# Substitutions in an antibody Fv against a DUF4258 protein

The target is a DUF4258 domain-containing protein from Acidithiobacillus: MDLTLTEHAAFAVQRRGIKVEWIEAAILTPDKTEVRDGKQSFLKCHGERGKMLRVVTREDNHHHVITVYFDRRASC

The starting Fv, numbered sequentially along each chain: VH: QVQLVQSGAEVKKPGASVKVSCKAFGYTFTTNHIHWVRQAPGQGLEWVGWIFPKFGNMKYAQKFQGRVTMTRDTSISTAYMELSRLRSDDTAVYYCARNNPDYRKGAFDVWGQGTMVTVSS VL: DIQMTQSPSSVSASVGDRVTIACRASQDIEDYLNWYQQRPGKAPQLLIYAADKLQSGVPSRFSGSGSGTDFTLTINSLQPEDFATYYCQQFYEGPLTFGGGTKLEIK

Every structure and binding outcome here is computed by a model, and none is measured in an experiment.

## VH lysine 59 to tyrosine and asparagine 99 to histidine

Problem: VH Lys59 forms a salt bridge with target Glu7, and VH Asn99 rests against target Gln14. Might this variant be expected to bind more poorly?

Solution: Yes, poorer binding is expected. No reliable complex emerges to show which substitution is responsible, and the starting design remains the parent sequence.

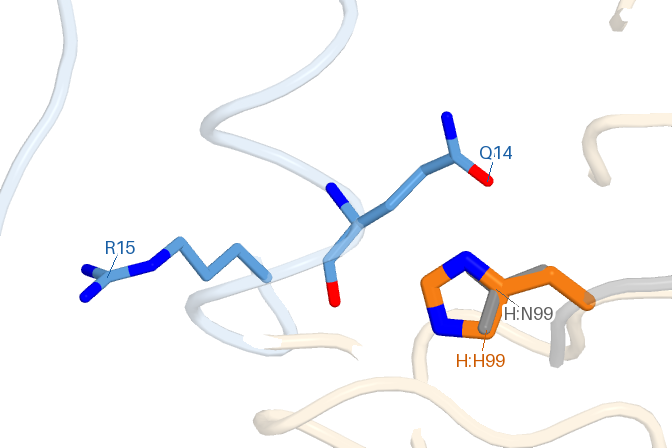
VH asparagine 99 to histidine, overlaid on the earlier pose, with the old side chain gray, the new one orange, and target Gln14 and Arg15 blue. Dashes in these pictures mark polar contacts in a single prediction; the text counts only contacts that most of the models share.

## VH tryptophan 50 to lysine; VL tyrosine 92 to glutamine and glycine 94 to methionine

Problem: VH Trp50 touches target Ala10, VL Tyr92 holds target Arg15, and VL Gly94 grazes target Phe11. Does this variant hold on more tightly?

Solution: Seemingly not; its predicted grip loosens greatly. The model cannot place it with confidence, though a charge replacing an aromatic ring beside a nonpolar residue may contribute.

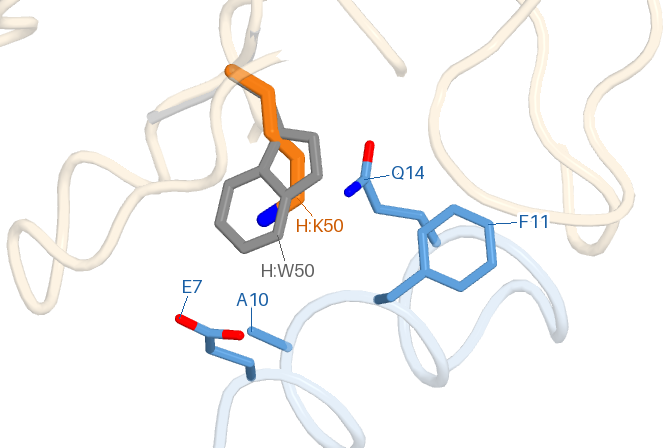
VH tryptophan 50 to lysine, overlaid on the earlier pose near target Ala10 and Phe11.

## VH histidine 33 to aspartate; VL tyrosine 92 to isoleucine

Problem: VH His33 hydrogen-bonds to target Gln14 and the target Ala10 backbone, while VL Tyr92 lies against target Arg15. What do these substitutions do to binding?

Solution: They sharply weaken predicted binding. The pose is too uncertain to explain why.

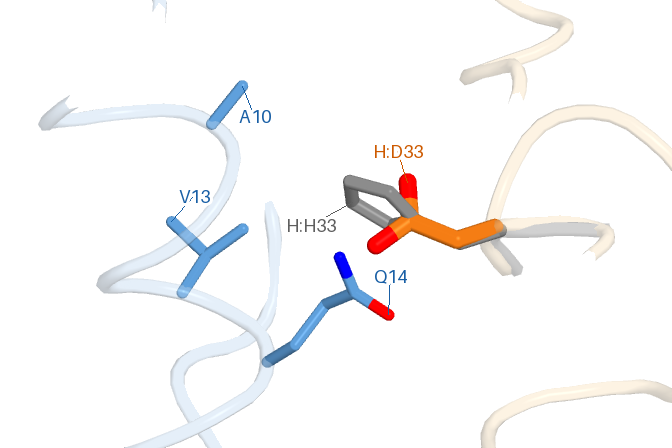
VH histidine 33 to aspartate, overlaid on the earlier pose near target Ala10, Val13 and Gln14.

## VH asparagine 57 to isoleucine and arginine 104 to serine

Problem: VH Asn57 hydrogen-bonds to the target Leu5 backbone and touches target Ala10; VH Arg104 skims target Gly17 and Arg49. Which binds more tightly, variant or parent sequence?

Solution: The variant, by prediction, and it becomes the parent sequence. VH Ile57 packs against target Leu5 and Ala10, and VH Trp50 gains target Glu7 and Phe11. VH Phe52 trades target Leu5 and Val20 for Ala10, while VH Lys54 loses its salt bridge to target Glu24. Either the repacking or less positive charge near the target's arginines could explain the gain.

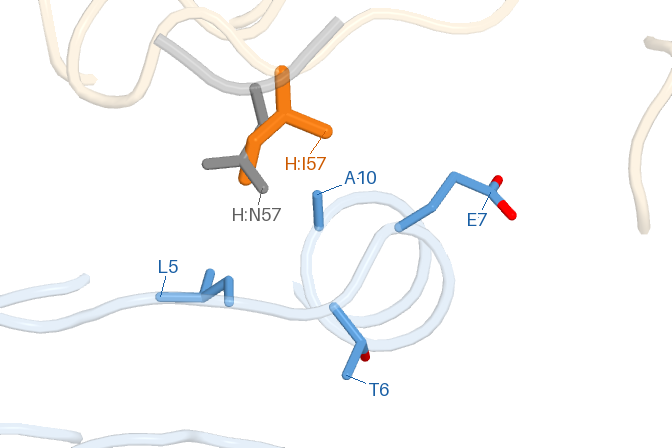
VH asparagine 57 to isoleucine, with target Leu5 and Ala10.

## VH phenylalanine 52 to threonine and tyrosine 103 to asparagine; VL phenylalanine 91 to valine

Problem: VH Phe52 covers target Ala10 and Val13, VH Tyr103 brushes target Gly17 and Arg49, and VL Phe91 meets target Phe11, Gln14 and Arg15. Assume all three are replaced. Is binding predicted to drop?

Solution: Yes, it is predicted to drop steeply, with no dependable pose. The smaller side chains probably leave gaps against the target helix.

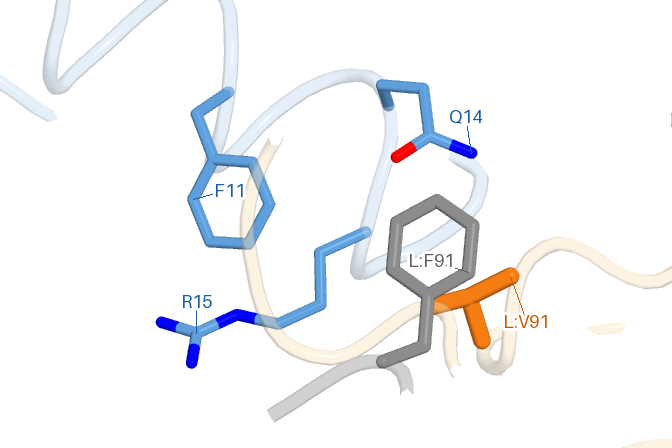
VL phenylalanine 91 to valine, with target Phe11, Gln14 and Arg15.

## VL tyrosine 92 to tryptophan

Problem: VL Tyr92 packs against target Arg15 and hydrogen-bonds to it through its own backbone. True or false: tryptophan would favor binding.

Solution: False; predicted binding is about the same, and tyrosine stays. Tryptophan keeps both interactions, so its larger ring apparently adds little.

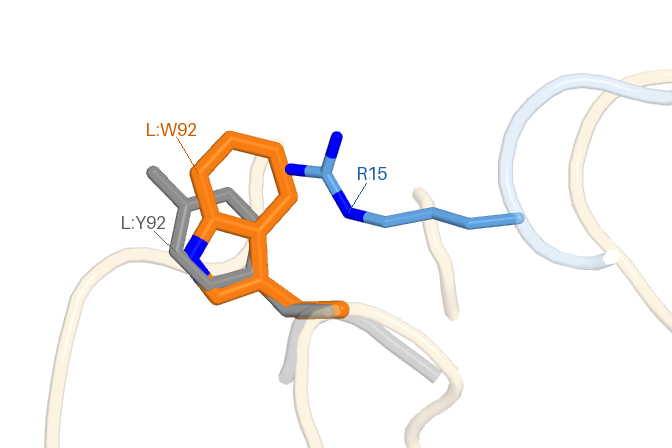
VL tyrosine 92 to tryptophan, with target Arg15.

## VH lysine 59 to arginine and aspartate 102 to threonine; VL tyrosine 92 to glutamate

Problem: VH Lys59 touches target Glu7, VH Asp102 pairs with target Lys19, and VL Tyr92 holds target Arg15. Might this variant bind more poorly?

Solution: Yes, poorer binding is expected. VH Arg59 and VL Glu92 form salt bridges with target Glu7 and Arg15 respectively, but the bridge to target Lys19 disappears, as does the hydrogen bond from VH His33 to target Gln14. The losses seem to outweigh the new charge pairs.

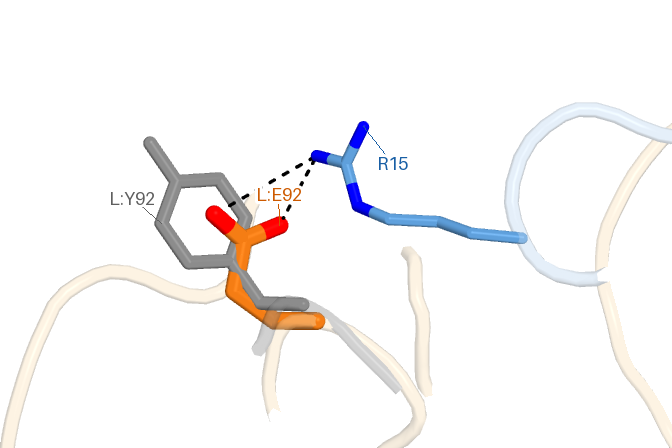
VL tyrosine 92 to glutamate, with target Arg15.

## VH histidine 33 to threonine

Problem: VH His33 hydrogen-bonds to target Gln14 and the target Ala10 backbone. Does the threonine variant hold on more tightly?

Solution: Seemingly yes, according to the prediction, and it becomes the parent sequence. Threonine gives up the bond to target Ala10 but still bonds to and packs against target Gln14, while VH Thr31 and Phe52 now reach target Val20. A compact, neutral side chain may let its neighbors settle closer.

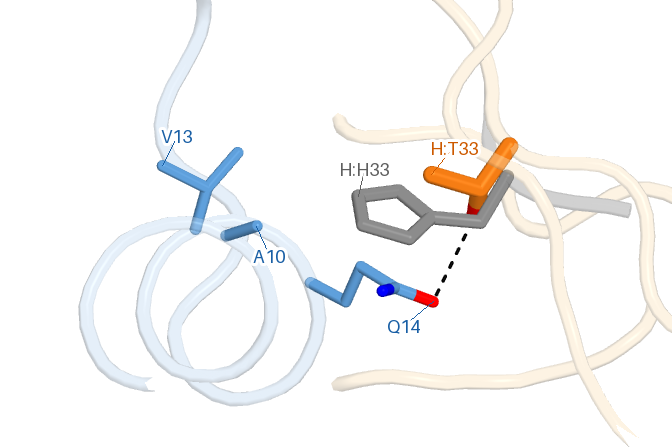
VH histidine 33 to threonine, with target Ala10, Val13 and Gln14.

## VH phenylalanine 55 to tyrosine

Problem: VH Phe55 sits against target Leu3, Leu5 and Val20. What does adding a hydroxyl do to binding?

Solution: It greatly weakens predicted binding. The ring keeps its partners, VH Lys54 regains target Glu24, and VH Pro101 loses a backbone hydrogen bond to target Arg49. These contacts hardly explain so large a fall; burying a hydroxyl in a hydrophobic patch may be the cost.

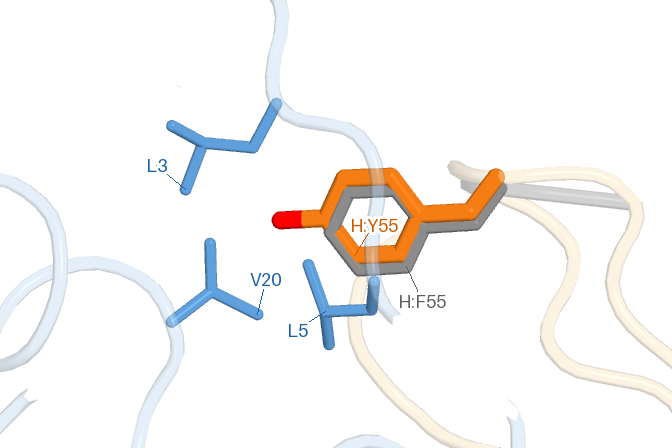
VH phenylalanine 55 to tyrosine, with target Leu3, Leu5 and Val20.

## VH isoleucine 57 to asparagine and methionine 58 to isoleucine; VL glycine 94 to proline

Problem: VH Ile57 touches target Leu5 and Ala10, VH Met58 has no lasting contact, and VL Gly94 grazes target Phe11. Which binds more tightly, variant or parent sequence?

Solution: The variant is predicted to, and all three substitutions carry forward. VH Asn57 restores the hydrogen bond to the target Leu5 backbone, VH Ile58 brushes target Glu7, and VL Pro94 packs against target Phe11. Proline may also stiffen its loop, but the credit cannot be divided.

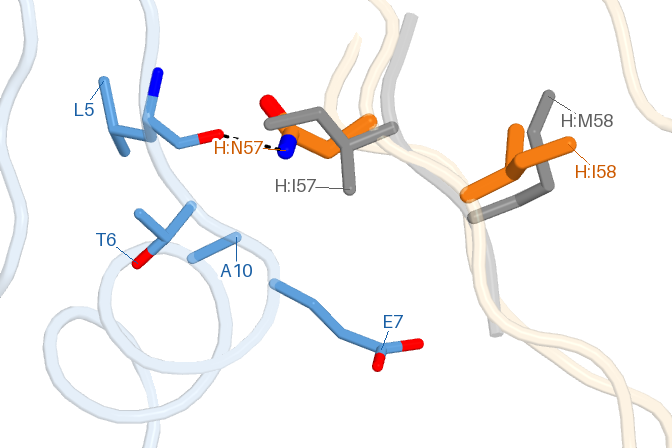
VH isoleucine 57 to asparagine and methionine 58 to isoleucine, with target Leu5, Glu7 and Ala10.

## VH phenylalanine 52 to asparagine and lysine 105 to proline; VL tyrosine 32 to aspartate

Problem: VH Phe52 covers target Ala10, Val13 and Val20, VH Lys105 skims target Gln14 and Arg15, and VL Tyr32 leans on that arginine. With these substitutions, is binding predicted to drop?

Solution: Yes, a large drop is predicted. VL Asp32 and Glu30 gain salt bridges to target Arg15, and VH Pro105 meets target Gly17. However, VH Asn52 makes no lasting contact, and hydrogen bonds from VH Thr33 and Gly106 are lost. Added charge pairs apparently cannot repay the lost packing and bonding.

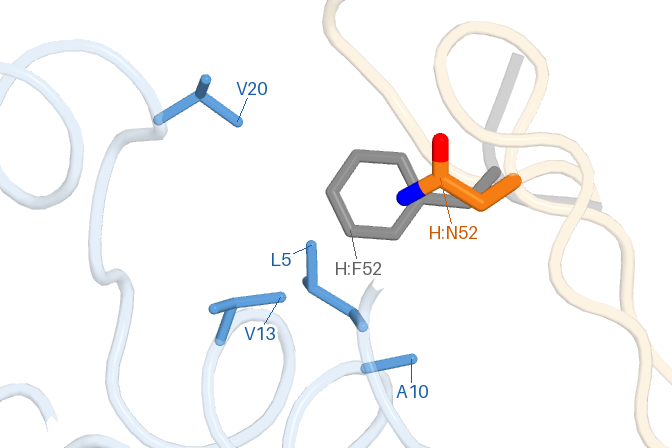
VH phenylalanine 52 to asparagine, with target Ala10, Val13 and Val20.

## VH phenylalanine 52 to tyrosine and asparagine 57 to methionine; VL phenylalanine 91 to threonine

Problem: VH Phe52 covers target Ala10, Val13 and Val20, VH Asn57 bonds to the target Leu5 backbone, and VL Phe91 meets target Phe11, Gln14 and Arg15. True or false: these substitutions would favor binding.

Solution: False; they are predicted to disfavor it strongly. No trustworthy pose results, though polar groups at both phenylalanine sites are a plausible cause.

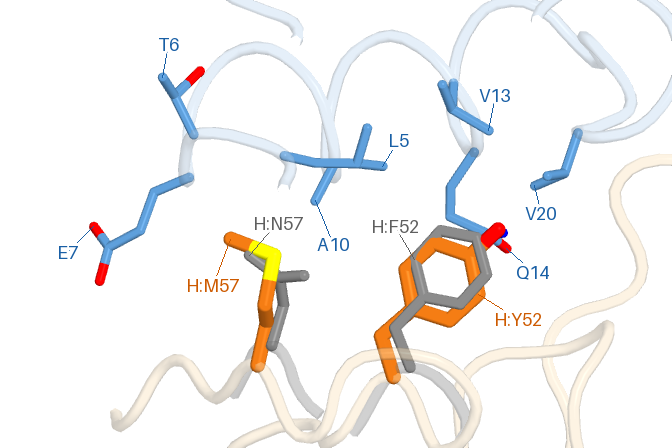
VH phenylalanine 52 to tyrosine and asparagine 57 to methionine, with target Leu5, Ala10, Val13 and Val20.

## VH phenylalanine 55 to isoleucine and tyrosine 103 to tryptophan

Problem: VH Phe55 touches target Leu3, Leu5 and Val20, while VH Tyr103 only brushes target Gly17 and Arg49. Might this variant bind more poorly?

Solution: Yes, poorer binding is expected. VH Trp103 reaches target Trp22, His46, Arg49 and Phe70 and hydrogen-bonds to target Glu48. Yet VH Ile55 and Thr31 lose target Val20, and packing on target Ala10 and Lys19 thins. New contacts at the edge may not compensate for a looser center.

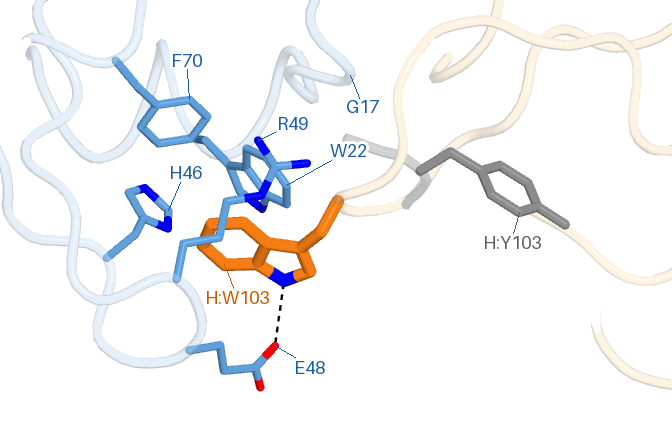
VH tyrosine 103 to tryptophan, with the old binder overlaid on the new pose near target Trp22, His46, Glu48, Arg49 and Phe70.

## VL tyrosine 92 to phenylalanine

Problem: VL Tyr92 holds target Arg15 by packing and a backbone hydrogen bond. Does the phenylalanine variant hold on more tightly?

Solution: Seemingly not; its predicted grip stays similar, and tyrosine is kept. Both interactions survive, suggesting that the hydroxyl is dispensable.

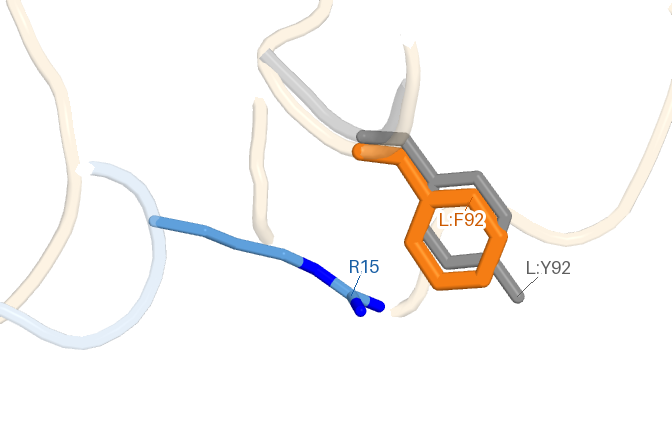
VL tyrosine 92 to phenylalanine, with target Arg15.

## VL leucine 96 to valine

Problem: VL Leu96 rests against target Phe11. What does shortening it do to binding?

Solution: Nothing notable; predicted binding holds steady, and leucine stays. Valine loses the contact, perhaps cheaply because VL Phe91 and Pro94 still cover target Phe11.

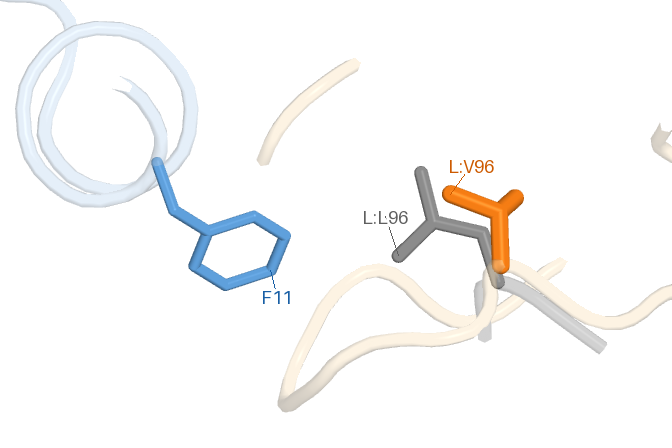
VL leucine 96 to valine, with target Phe11.

## VH asparagine 99 to phenylalanine; VL tyrosine 32 to aspartate

Problem: VH Asn99 touches target Gln14, and VL Tyr32 touches target Arg15. Assume both are replaced. Is binding predicted to drop?

Solution: Yes, it is predicted to fall a long way. VL Asp32 and Glu30 form salt bridges with target Arg15, but VH Gly106 loses its backbone hydrogen bonds to target Gln14 and Arg15, and VH Pro101 leaves target Lys19. The VH loop seems displaced.

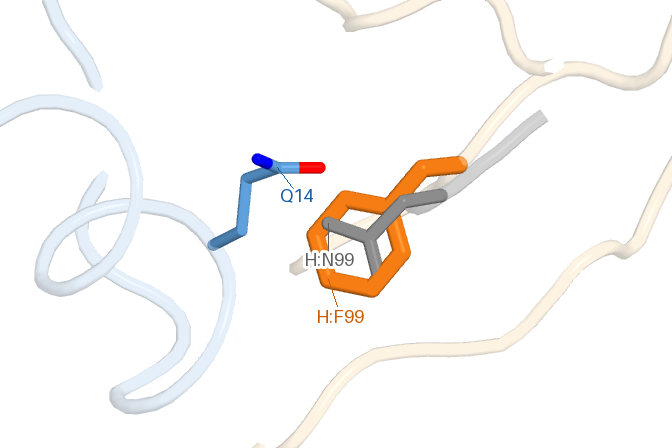
VH asparagine 99 to phenylalanine, with target Gln14.

## VH asparagine 99 to phenylalanine

Problem: Now only VH Asn99, beside target Gln14, changes. True or false: this substitution would favor binding.

Solution: False; it is predicted to disfavor binding strongly. Phenylalanine still touches target Gln14, but the same VH Gly106 and Pro101 contacts vanish. This substitution suffices for the damage, probably because its bulk pries the loop away.

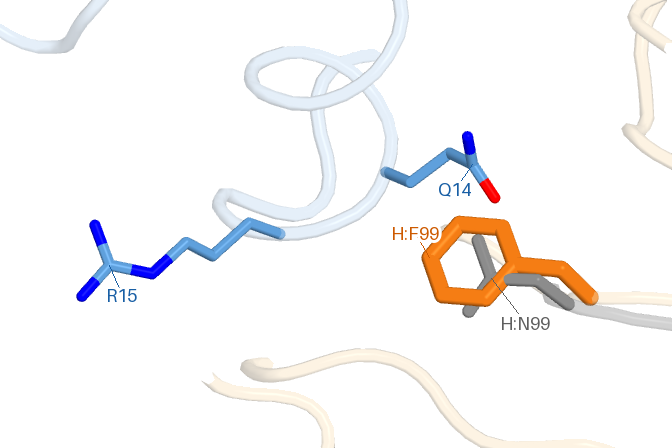
VH asparagine 99 to phenylalanine, with target Gln14 and Arg15.

## What the predictions favor

The best design is predicted to bind far better than the start. It carries VH histidine 33 to threonine, methionine 58 to isoleucine and arginine 104 to serine, plus VL glycine 94 to proline.

Its sequence: VH: QVQLVQSGAEVKKPGASVKVSCKAFGYTFTTNTIHWVRQAPGQGLEWVGWIFPKFGNIKYAQKFQGRVTMTRDTSISTAYMELSRLRSDDTAVYYCARNNPDYSKGAFDVWGQGTMVTVSS VL: DIQMTQSPSSVSASVGDRVTIACRASQDIEDYLNWYQQRPGKAPQLLIYAADKLQSGVPSRFSGSGSGTDFTLTINSLQPEDFATYYCQQFYEPPLTFGGGTKLEIK

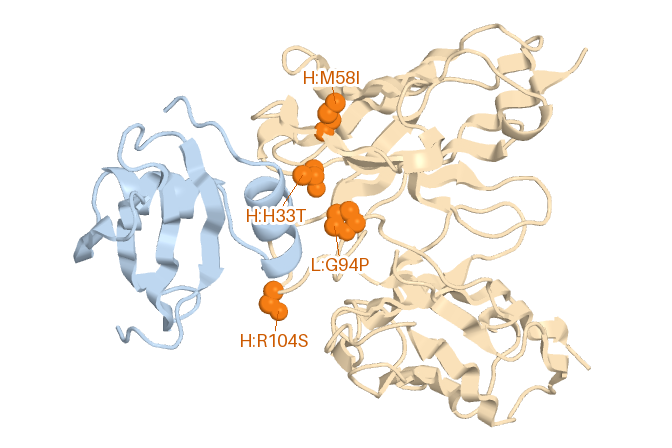
The whole final complex, with the target pale blue, the binder pale orange, and side chains that differ from the start as orange spheres.

Around target Gln14, the predictions favor compact, neutral polar residues: VH Thr33 and Asn99, alongside VH His35, with room for the VH Gly106 backbone to bond. Against the target's hydrophobic patch of Leu3, Leu5, Ala10, Val13 and Val20, they favor phenylalanines at VH 52 and 55, with VH Asn57 bonding to the nearby backbone.

VL Phe91 and Pro94 cover target Phe11, while VL Tyr32 and an aromatic residue at VL 92 flank target Arg15. VL 96 accepts leucine or valine. VH Lys59 and Asp102 complement the charges of target Glu7 and Lys19.

The predictions argue against bulk at VH 99, polar groups in the hydrophobic patch, and trading established packing or hydrogen bonds for extra salt bridges or peripheral contacts.